The binder covers a mostly helical surface of a DUF1798 family protein from Aliicoccus persicus, where hydrophobic side chains lie among polar and charged ones. It is a nanobody, numbered sequentially along its chain rather than by an antibody scheme.

Target sequence: MMSRKYNYTHYFKLLDEVNQRYARMRDGYQYDFKREIEPFLQSSVKIIDDILQVRTDERFTEPSKEKLISTFNEVIMSCHAERMSLKLFTEQTKYINVWLKHIESNRL

Starting binder: QVQLVESGGGLVQAGGSLRLSCAASGFTISDAYMAWYRQAPGKEREWVAAILGDDSDAKYADSVKGRFTISRDNAKNTVYLQMNSLKPEDTAVYYCYVYYIRLYWGQGTQVTVSA

Modelled complex:
Amino acid sequence: MMSRKYNYTHYFKLLDEVNQRYARMRDGYQYDFKREIEPFLQSSVKIIDDILQVRTDERFTEPSKEKLISTFNEVIMSCHAERMSLKLFTEQTKYINVWLKHIESNRL
Amino acid sequence: QVQLVESGGGLVQAGGSLRLSCAASGFTISDAYMAWYRQAPGKEREWVAAILGDDSDAKYADSVKGRFTISRDNAKNTVYLQMNSLKPEDTAVYYCYVYYIRLYWGQGTQVTVSA
Repeated sequence: MMSRKYNYTHYFKLLDEVNQRYARMRDGYQYDFKREIEPFLQSSVKIIDDILQVRTDERFTEPSKEKLISTFNEVIMSCHAERMSLKLFTEQTKYINVWLKHIESNRL
Repeated sequence: QVQLVESGGGLVQAGGSLRLSCAASGFTISDAYMAWYRQAPGKEREWVAAILGDDSDAKYADSVKGRFTISRDNAKNTVYLQMNSLKPEDTAVYYCYVYYIRLYWGQGTQVTVSA
């Protein structure tokens, strides 16, 4: 119980995987949905469920958590999209990283 | 309270067309990854098409490229699969699939393409 609250490694690993998948897609790789995308979505759900349990504070409010989760959900999907804008993807992943660092630093 | 209701299946001659609909409730489809899968008798369920991000970024399985078109109508909260130039090998139960925080499946709609 306490160890889950202080271990945020899985959040950053998910973001790292999103970034790696986006980079590979930009290099021309086409993901197979059944073998590569679907299992990733299934594993991502578990991590997003864990983020739902993260506590709020004065800065990280329930609306901020909702936006973090929706933004994370979007990049989990769009990292496989051939037409996903580099600018938008970079802004969204940077936004996610800022909140993940806040969550970790404040042991939320 | 997420519900996915497929419709539009039926029996059609080879070369014909059908449009499948997936009406969603309990979430806004513009925020979701929406896809179609199909399962032929005795085979594994296979991916057919997906909308990733906006409508301009649709993806298709090789077996349906150029024949099928996925689209959505955000005002009706509905995803479509337009199936043209249908072949007997397209015969299957077609399922709507949604990723929105959780994974959701519809109950399926039967498509049968006769020679």

All structures and binding effects here are computed and would need experiments to confirm them. Each design edits the binder's parent sequence, meaning the best so far, and is compared with it.

## Design 1: position 56

Q: Is predicted binding lower or higher after editing Ser56 to Asp in CDR2?

A: Lower. Serine only grazes target Arg83. Aspartate might be expected to pair with that arginine, but the model finds no reliable binding arrangement.

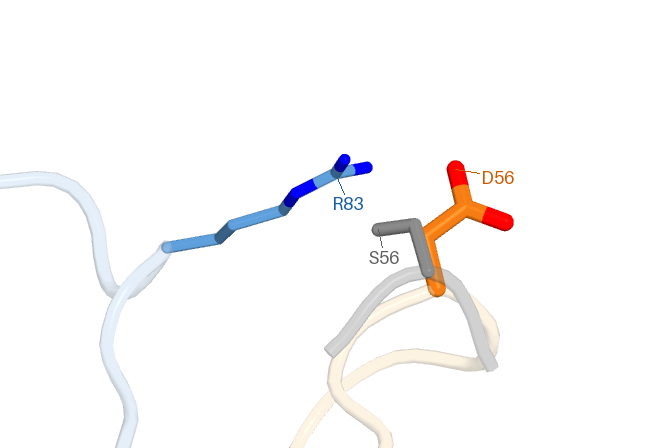
Ser56 to Asp near target Arg83, overlaid on the parent's pose, with the old side chain gray, the new orange and target residues blue. Here and below, any dashes link polar atoms that lie close in one sampled model; the text follows the consensus of the predictions, so the two can differ.

## Design 2: positions 56 and 57

Q: If I introduce Ser56 to Gly and Asp57 to Asn, does predicted binding go down?

A: Yes, it drops. In the parent, Asp57 touches target Ala81 and hydrogen-bonds to the backbone of target Glu82. The variant has no dependable pose, and neither edit can be blamed individually.

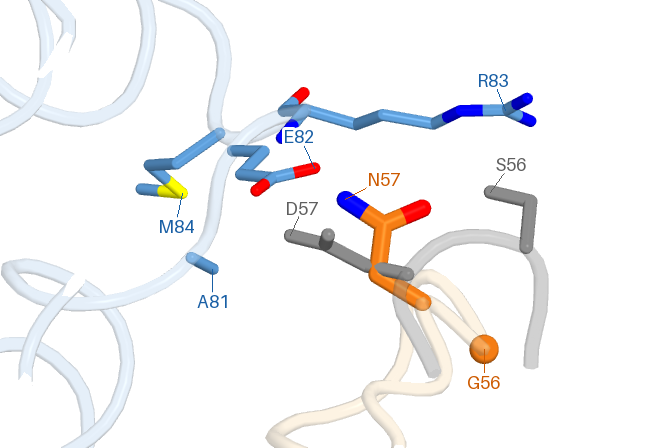
Ser56 to Gly and Asp57 to Asn, overlaid on the parent's pose near target Ala81, Glu82 and Arg83.

## Design 3: position 56

Q: If you tried Ser56 to Arg, what would you expect for binding?

A: A predicted decline, again without a trustworthy pose. Repulsion from target Arg83 is a tempting explanation, but the oppositely charged aspartate also does worse.

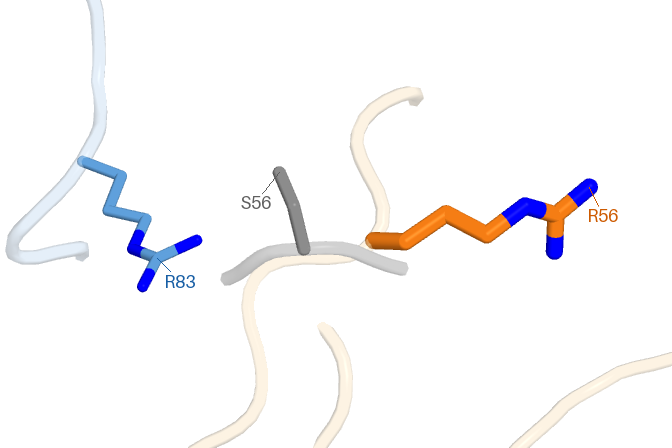
Ser56 to Arg, overlaid on the parent's pose near target Arg83.

## Design 4: position 31

Q: How does Asp31 to Pro in CDR1 affect computed binding strength?

A: It increases, and the edit is kept. Aspartate brushes target Asn73 and Met77, while proline brushes target Glu74 and Met77. Such light contacts explain little; proline may stiffen the loop, or losing a negative charge near that glutamate may help.

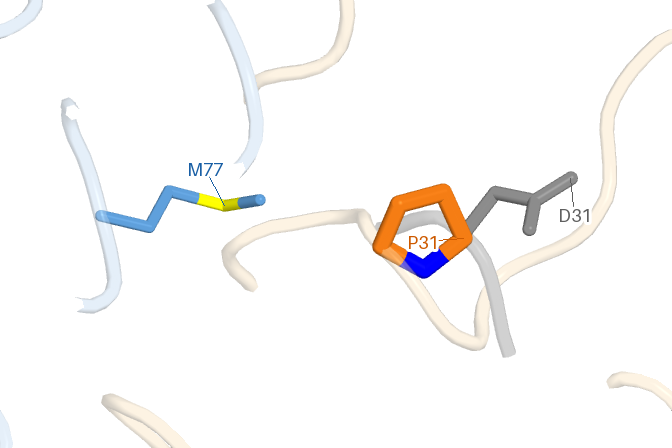
Asp31 to Pro beside target Met77.

## Design 5: position 50

Q: In the model, does Ala50 to Phe in CDR2 tighten or loosen the complex?

A: It loosens it. Alanine already rests against target Phe33, and with phenylalanine the binder cannot be placed with confidence. There is probably no room for another ring.

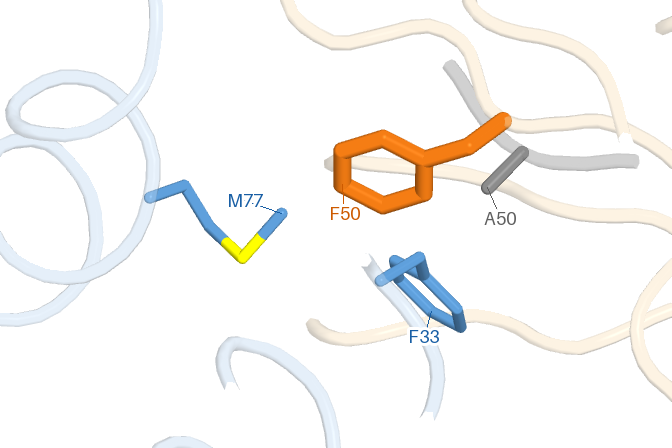
Ala50 to Phe near target Phe33 and Met77.

## Design 6: positions 33 and 55

Q: Should I worry that Tyr33 to Ile in CDR1 and Asp55 to Gly in CDR2 might wreck binding?

A: No, predicted binding improves greatly, and both edits are kept. Isoleucine retains tyrosine's contacts with target Phe33, Leu41 and Met77 but gives up target Ile37. Binder Lys59 now meets that residue, and binder Ala35 reaches target Phe33. Position 55 makes no lasting contact either way. The smaller side chain at 33 may let the surfaces settle together, though the edits' contributions cannot be separated.

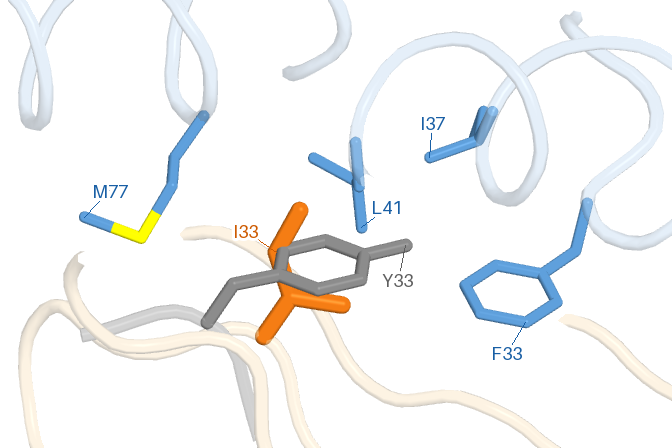
Tyr33 to Ile among target Phe33, Ile37, Leu41 and Met77.

## Design 7: position 57

Q: Is modelled binding lower or higher after Asp57 to Glu?

A: Essentially the same, so Asp57 stays. The longer glutamate reaches target Ala81 and Glu82 and hydrogen-bonds to the latter's backbone. Both acids sit near that glutamate's negative charge, which may limit any benefit.

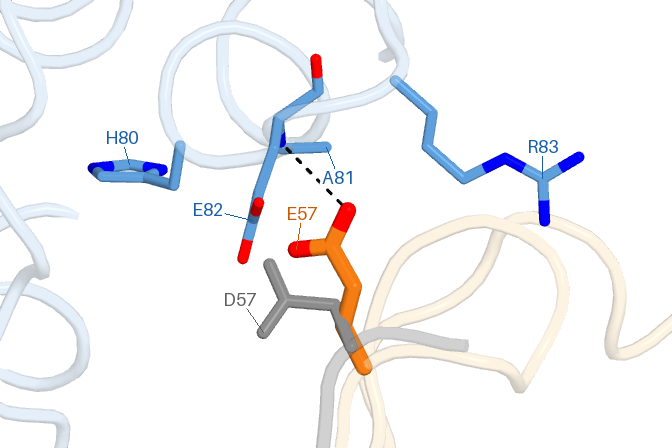
Asp57 to Glu beside target Ala81 and Glu82.

## Design 8: position 99

Q: If I introduce Tyr99 to Phe in CDR3, does computed binding go down?

A: Yes. The ring still lies against target Leu41, Val45, Ile76 and Met77, but the hydrogen bond to target Asn73 disappears, suggesting that the hydroxyl matters. Binder Ala35 also loses target Phe33, and binder Leu103 loses target Val45.

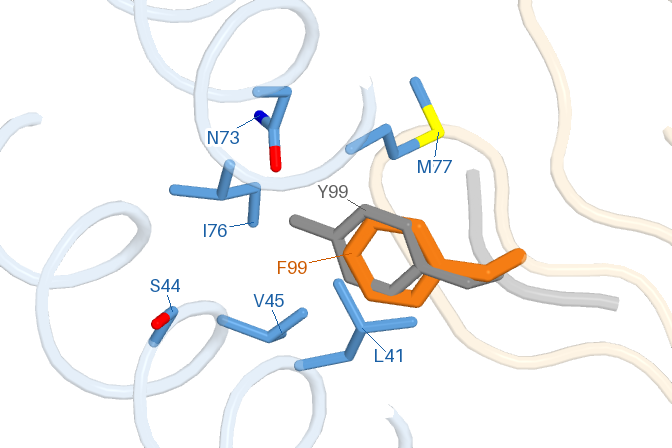
Tyr99 to Phe among target Leu41, Val45, Asn73, Ile76 and Met77.

## Design 9: position 103

Q: What would you anticipate for binding from Leu103 to Ile in CDR3?

A: A predicted improvement, which is carried forward. Both side chains contact target Gln42 and Val45, and binder Trp47 loses its contact with target Lys34. The contacts do not explain the gain; isoleucine's branching may suit the local backbone.

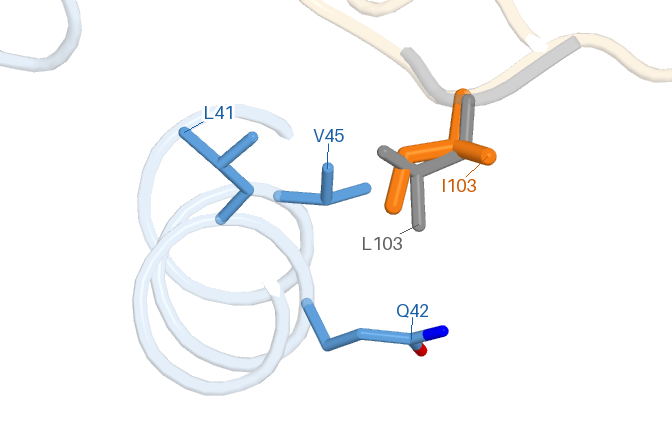
Leu103 to Ile beside target Gln42 and Val45.

## Design 10: position 54

Q: What is the impact of Asp54 to Arg in CDR2 on predicted binding strength?

A: Very little, and the parent sequence stands. Aspartate skims target Arg83, whereas arginine forms a salt bridge with target Glu74. Exposed charge pairs often gain little because water already solvates both partners.

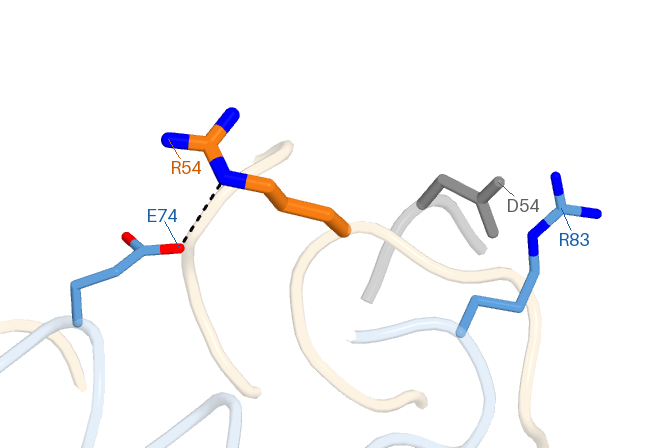
Asp54 to Arg with target Glu74 and Arg83.

## Design 11: position 56

Q: Does Ser56 to Leu tighten or loosen the modelled complex?

A: Neither, so serine stays. Leucine makes fuller contact with target Arg83, to no evident advantage. The parent has changed since the earlier edits here, so this tolerance may reflect the surroundings as well as the side chain.

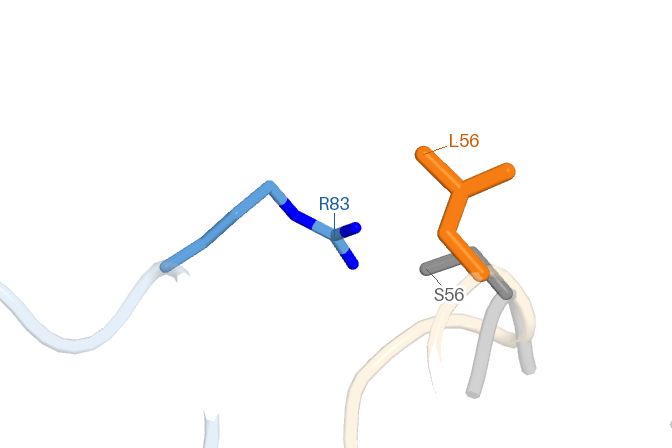
Ser56 to Leu beside target Arg83.

## Design 12: position 97

Q: Should I worry about Tyr97 to Asn at the base of CDR3?

A: Yes, binding is predicted to worsen sharply. Tyrosine only lightly touches target Phe33, Glu38 and Leu41, and asparagine holds none of them. Although new contacts appear elsewhere, binder Ile33 loses target Phe33 and binder Tyr99 loses its hydrogen bond to target Asn73. Tyr97 may brace its neighbours.

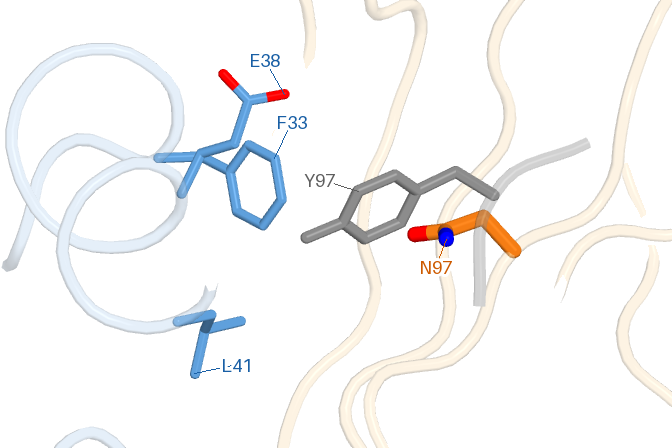
Tyr97 to Asn near target Phe33, Glu38 and Leu41.

## Design 13: position 52

Q: Is predicted binding lower or higher after Leu52 to Asn in CDR2?

A: Lower. Leucine grazes target Ile37, while asparagine grazes target Ala81, and binder Ser56 moves against target Arg83. These slight contacts settle little, but a polar amide may suit this hydrophobic edge poorly.

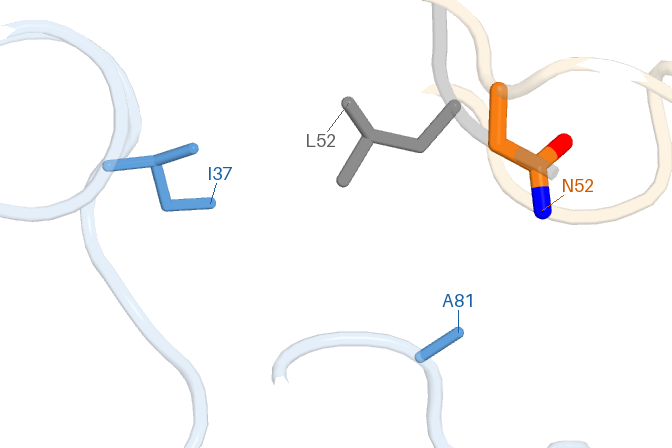
Leu52 to Asn near target Ile37 and Ala81.

## Design 14: position 97

Q: If I introduce Tyr97 to Ile, does modelled binding go down?

A: Yes, it falls. Isoleucine makes no steady target contact, and binder Tyr99 loses target Val45 and Asn73. A new hydrogen bond from binder Tyr37 to target Lys34, among other gains, does not compensate. Hydrophobicity alone seems insufficient here.

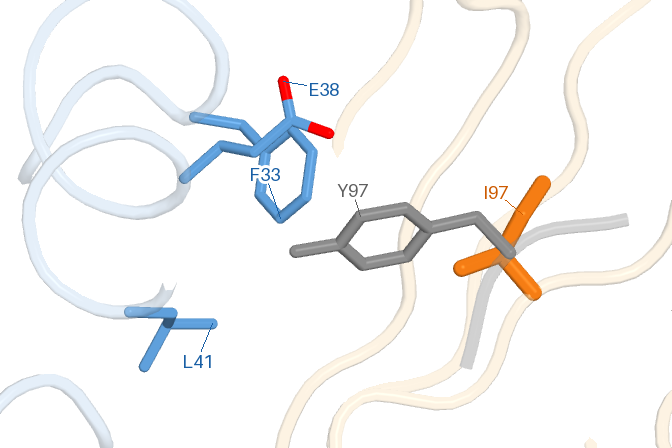
Tyr97 to Ile near target Phe33, Glu38 and Leu41.

## Design 15: position 57

Q: What would you expect from Asp57 to Glu on the current parent sequence?

A: Essentially no predicted change, and Asp57 remains. Aspartate now just brushes target His80. Glutamate again reaches target Ala81 and bonds to the backbone of target Glu82, perhaps offset by their like charges.

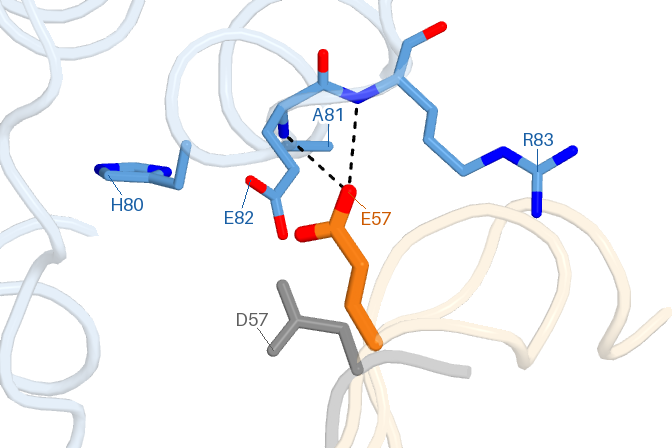
Asp57 to Glu near target His80, Ala81 and Glu82.

## Design 16: position 97

Q: How does Tyr97 to His affect computed binding strength?

A: It decreases greatly. Histidine keeps no stable hold on the target, binder Ile33 loses target Phe33 and Leu41, and binder Tyr99 loses target Val45. Every replacement so far disturbs neighbouring contacts, suggesting that tyrosine's full size and shape are needed.

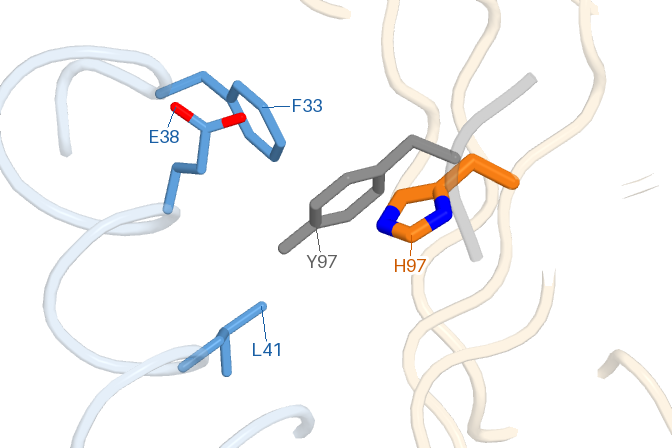
Tyr97 to His near target Phe33, Glu38 and Leu41.

## Design 17: positions 99 and 103

Q: In the model, do Tyr99 to Gln and Ile103 to Met tighten or loosen the complex?

A: They loosen it severely. Of tyrosine's partners, glutamine keeps only target Met77, losing the hydrogen bond to target Asn73. Methionine loses target Gln42 and merely skims target Val45. Both edits thin the packing, so either could contribute.

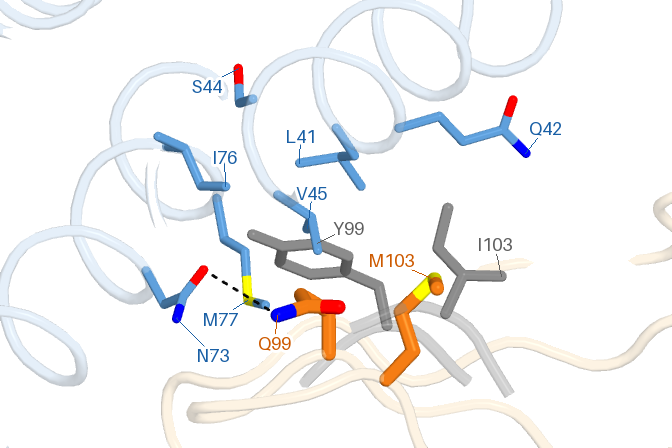
Tyr99 to Gln and Ile103 to Met near target Leu41, Gln42, Val45, Asn73 and Met77.

## Design 18: positions 54 and 100

Q: Might Asp54 to Arg together with Tyr100 to Asn in CDR3 damage binding?

A: No, they are predicted to enhance it, and both are kept. Arginine again pairs with target Glu74. Asn100 hydrogen-bonds to target Asn73, which Tyr100 only grazed, although binder Tyr99 lies less snugly there. Binder Leu52 also gains target Phe33. Since Arg54 alone is neutral on this parent, the gain probably comes from Asn100 or the combination.

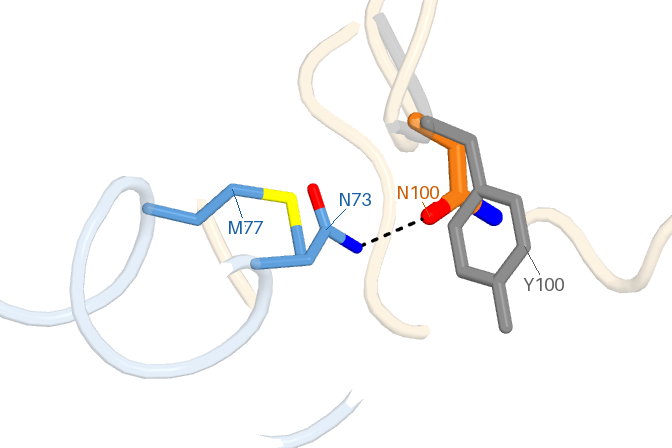
Tyr100 to Asn near target Asn73 and Met77.

## Design 19: position 54

Q: Is predicted binding lower or higher after Arg54 to Tyr?

A: About the same, so Arg54 stays. The salt bridge to target Glu74 vanishes and tyrosine finds no lasting partner, again suggesting that the bridge adds little.

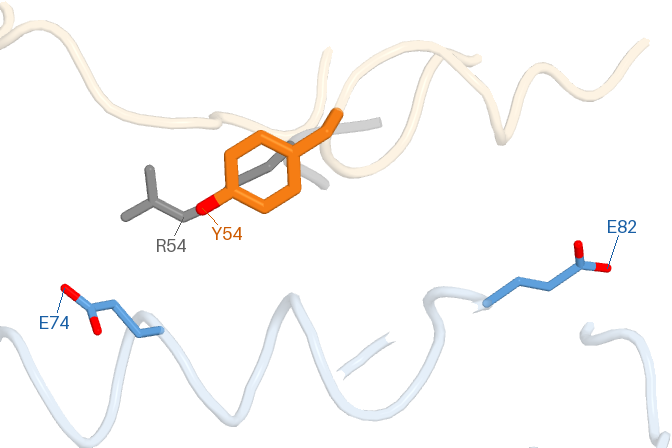
Arg54 to Tyr near target Glu74 and Glu82.

## What the target wants

Design 18 is the best overall, with a confidently modelled interface and far better predicted binding than the start. It carries Asp31 to Pro, Tyr33 to Ile, Asp54 to Arg, Asp55 to Gly, Tyr100 to Asn and Leu103 to Ile.

Final binder: QVQLVESGGGLVQAGGSLRLSCAASGFTISPAIMAWYRQAPGKEREWVAAILGRGSDAKYADSVKGRFTISRDNAKNTVYLQMNSLKPEDTAVYYCYVYNIRIYWGQGTQVTVSA

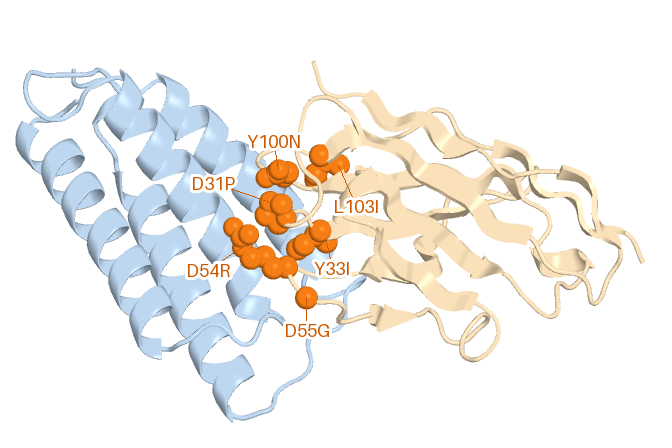
The final complex, with the target pale blue, the binder pale orange and side chains changed from the start as orange spheres.

The predictions favor a close hydrophobic fit around target Phe33, supplied by binder Ile33, Ala35, Tyr37, Trp47, Ala50, Leu52 and Tyr97. Along the target's helices, they favor binder Tyr99, with its ring against target Leu41, Val45, Ile76 and Met77, and binder Ile103 beside target Gln42 and Val45. Target Asn73 is the polar anchor, hydrogen-bonding with binder Tyr99, Asn100 and the backbone of Ile101. Binder Arg102 pairs with target Asp49, though no edit tests its value, and proline is preferred to aspartate at binder position 31.

In the binder, the predictions argue against bulk at 50, a polar amide at 52, a smaller residue at 97 and loss of the hydroxyl at 99. Charges at 56 fare poorly on the starting sequence, and extra contacts from 54, 56 or 57 bring no computed gain on their own.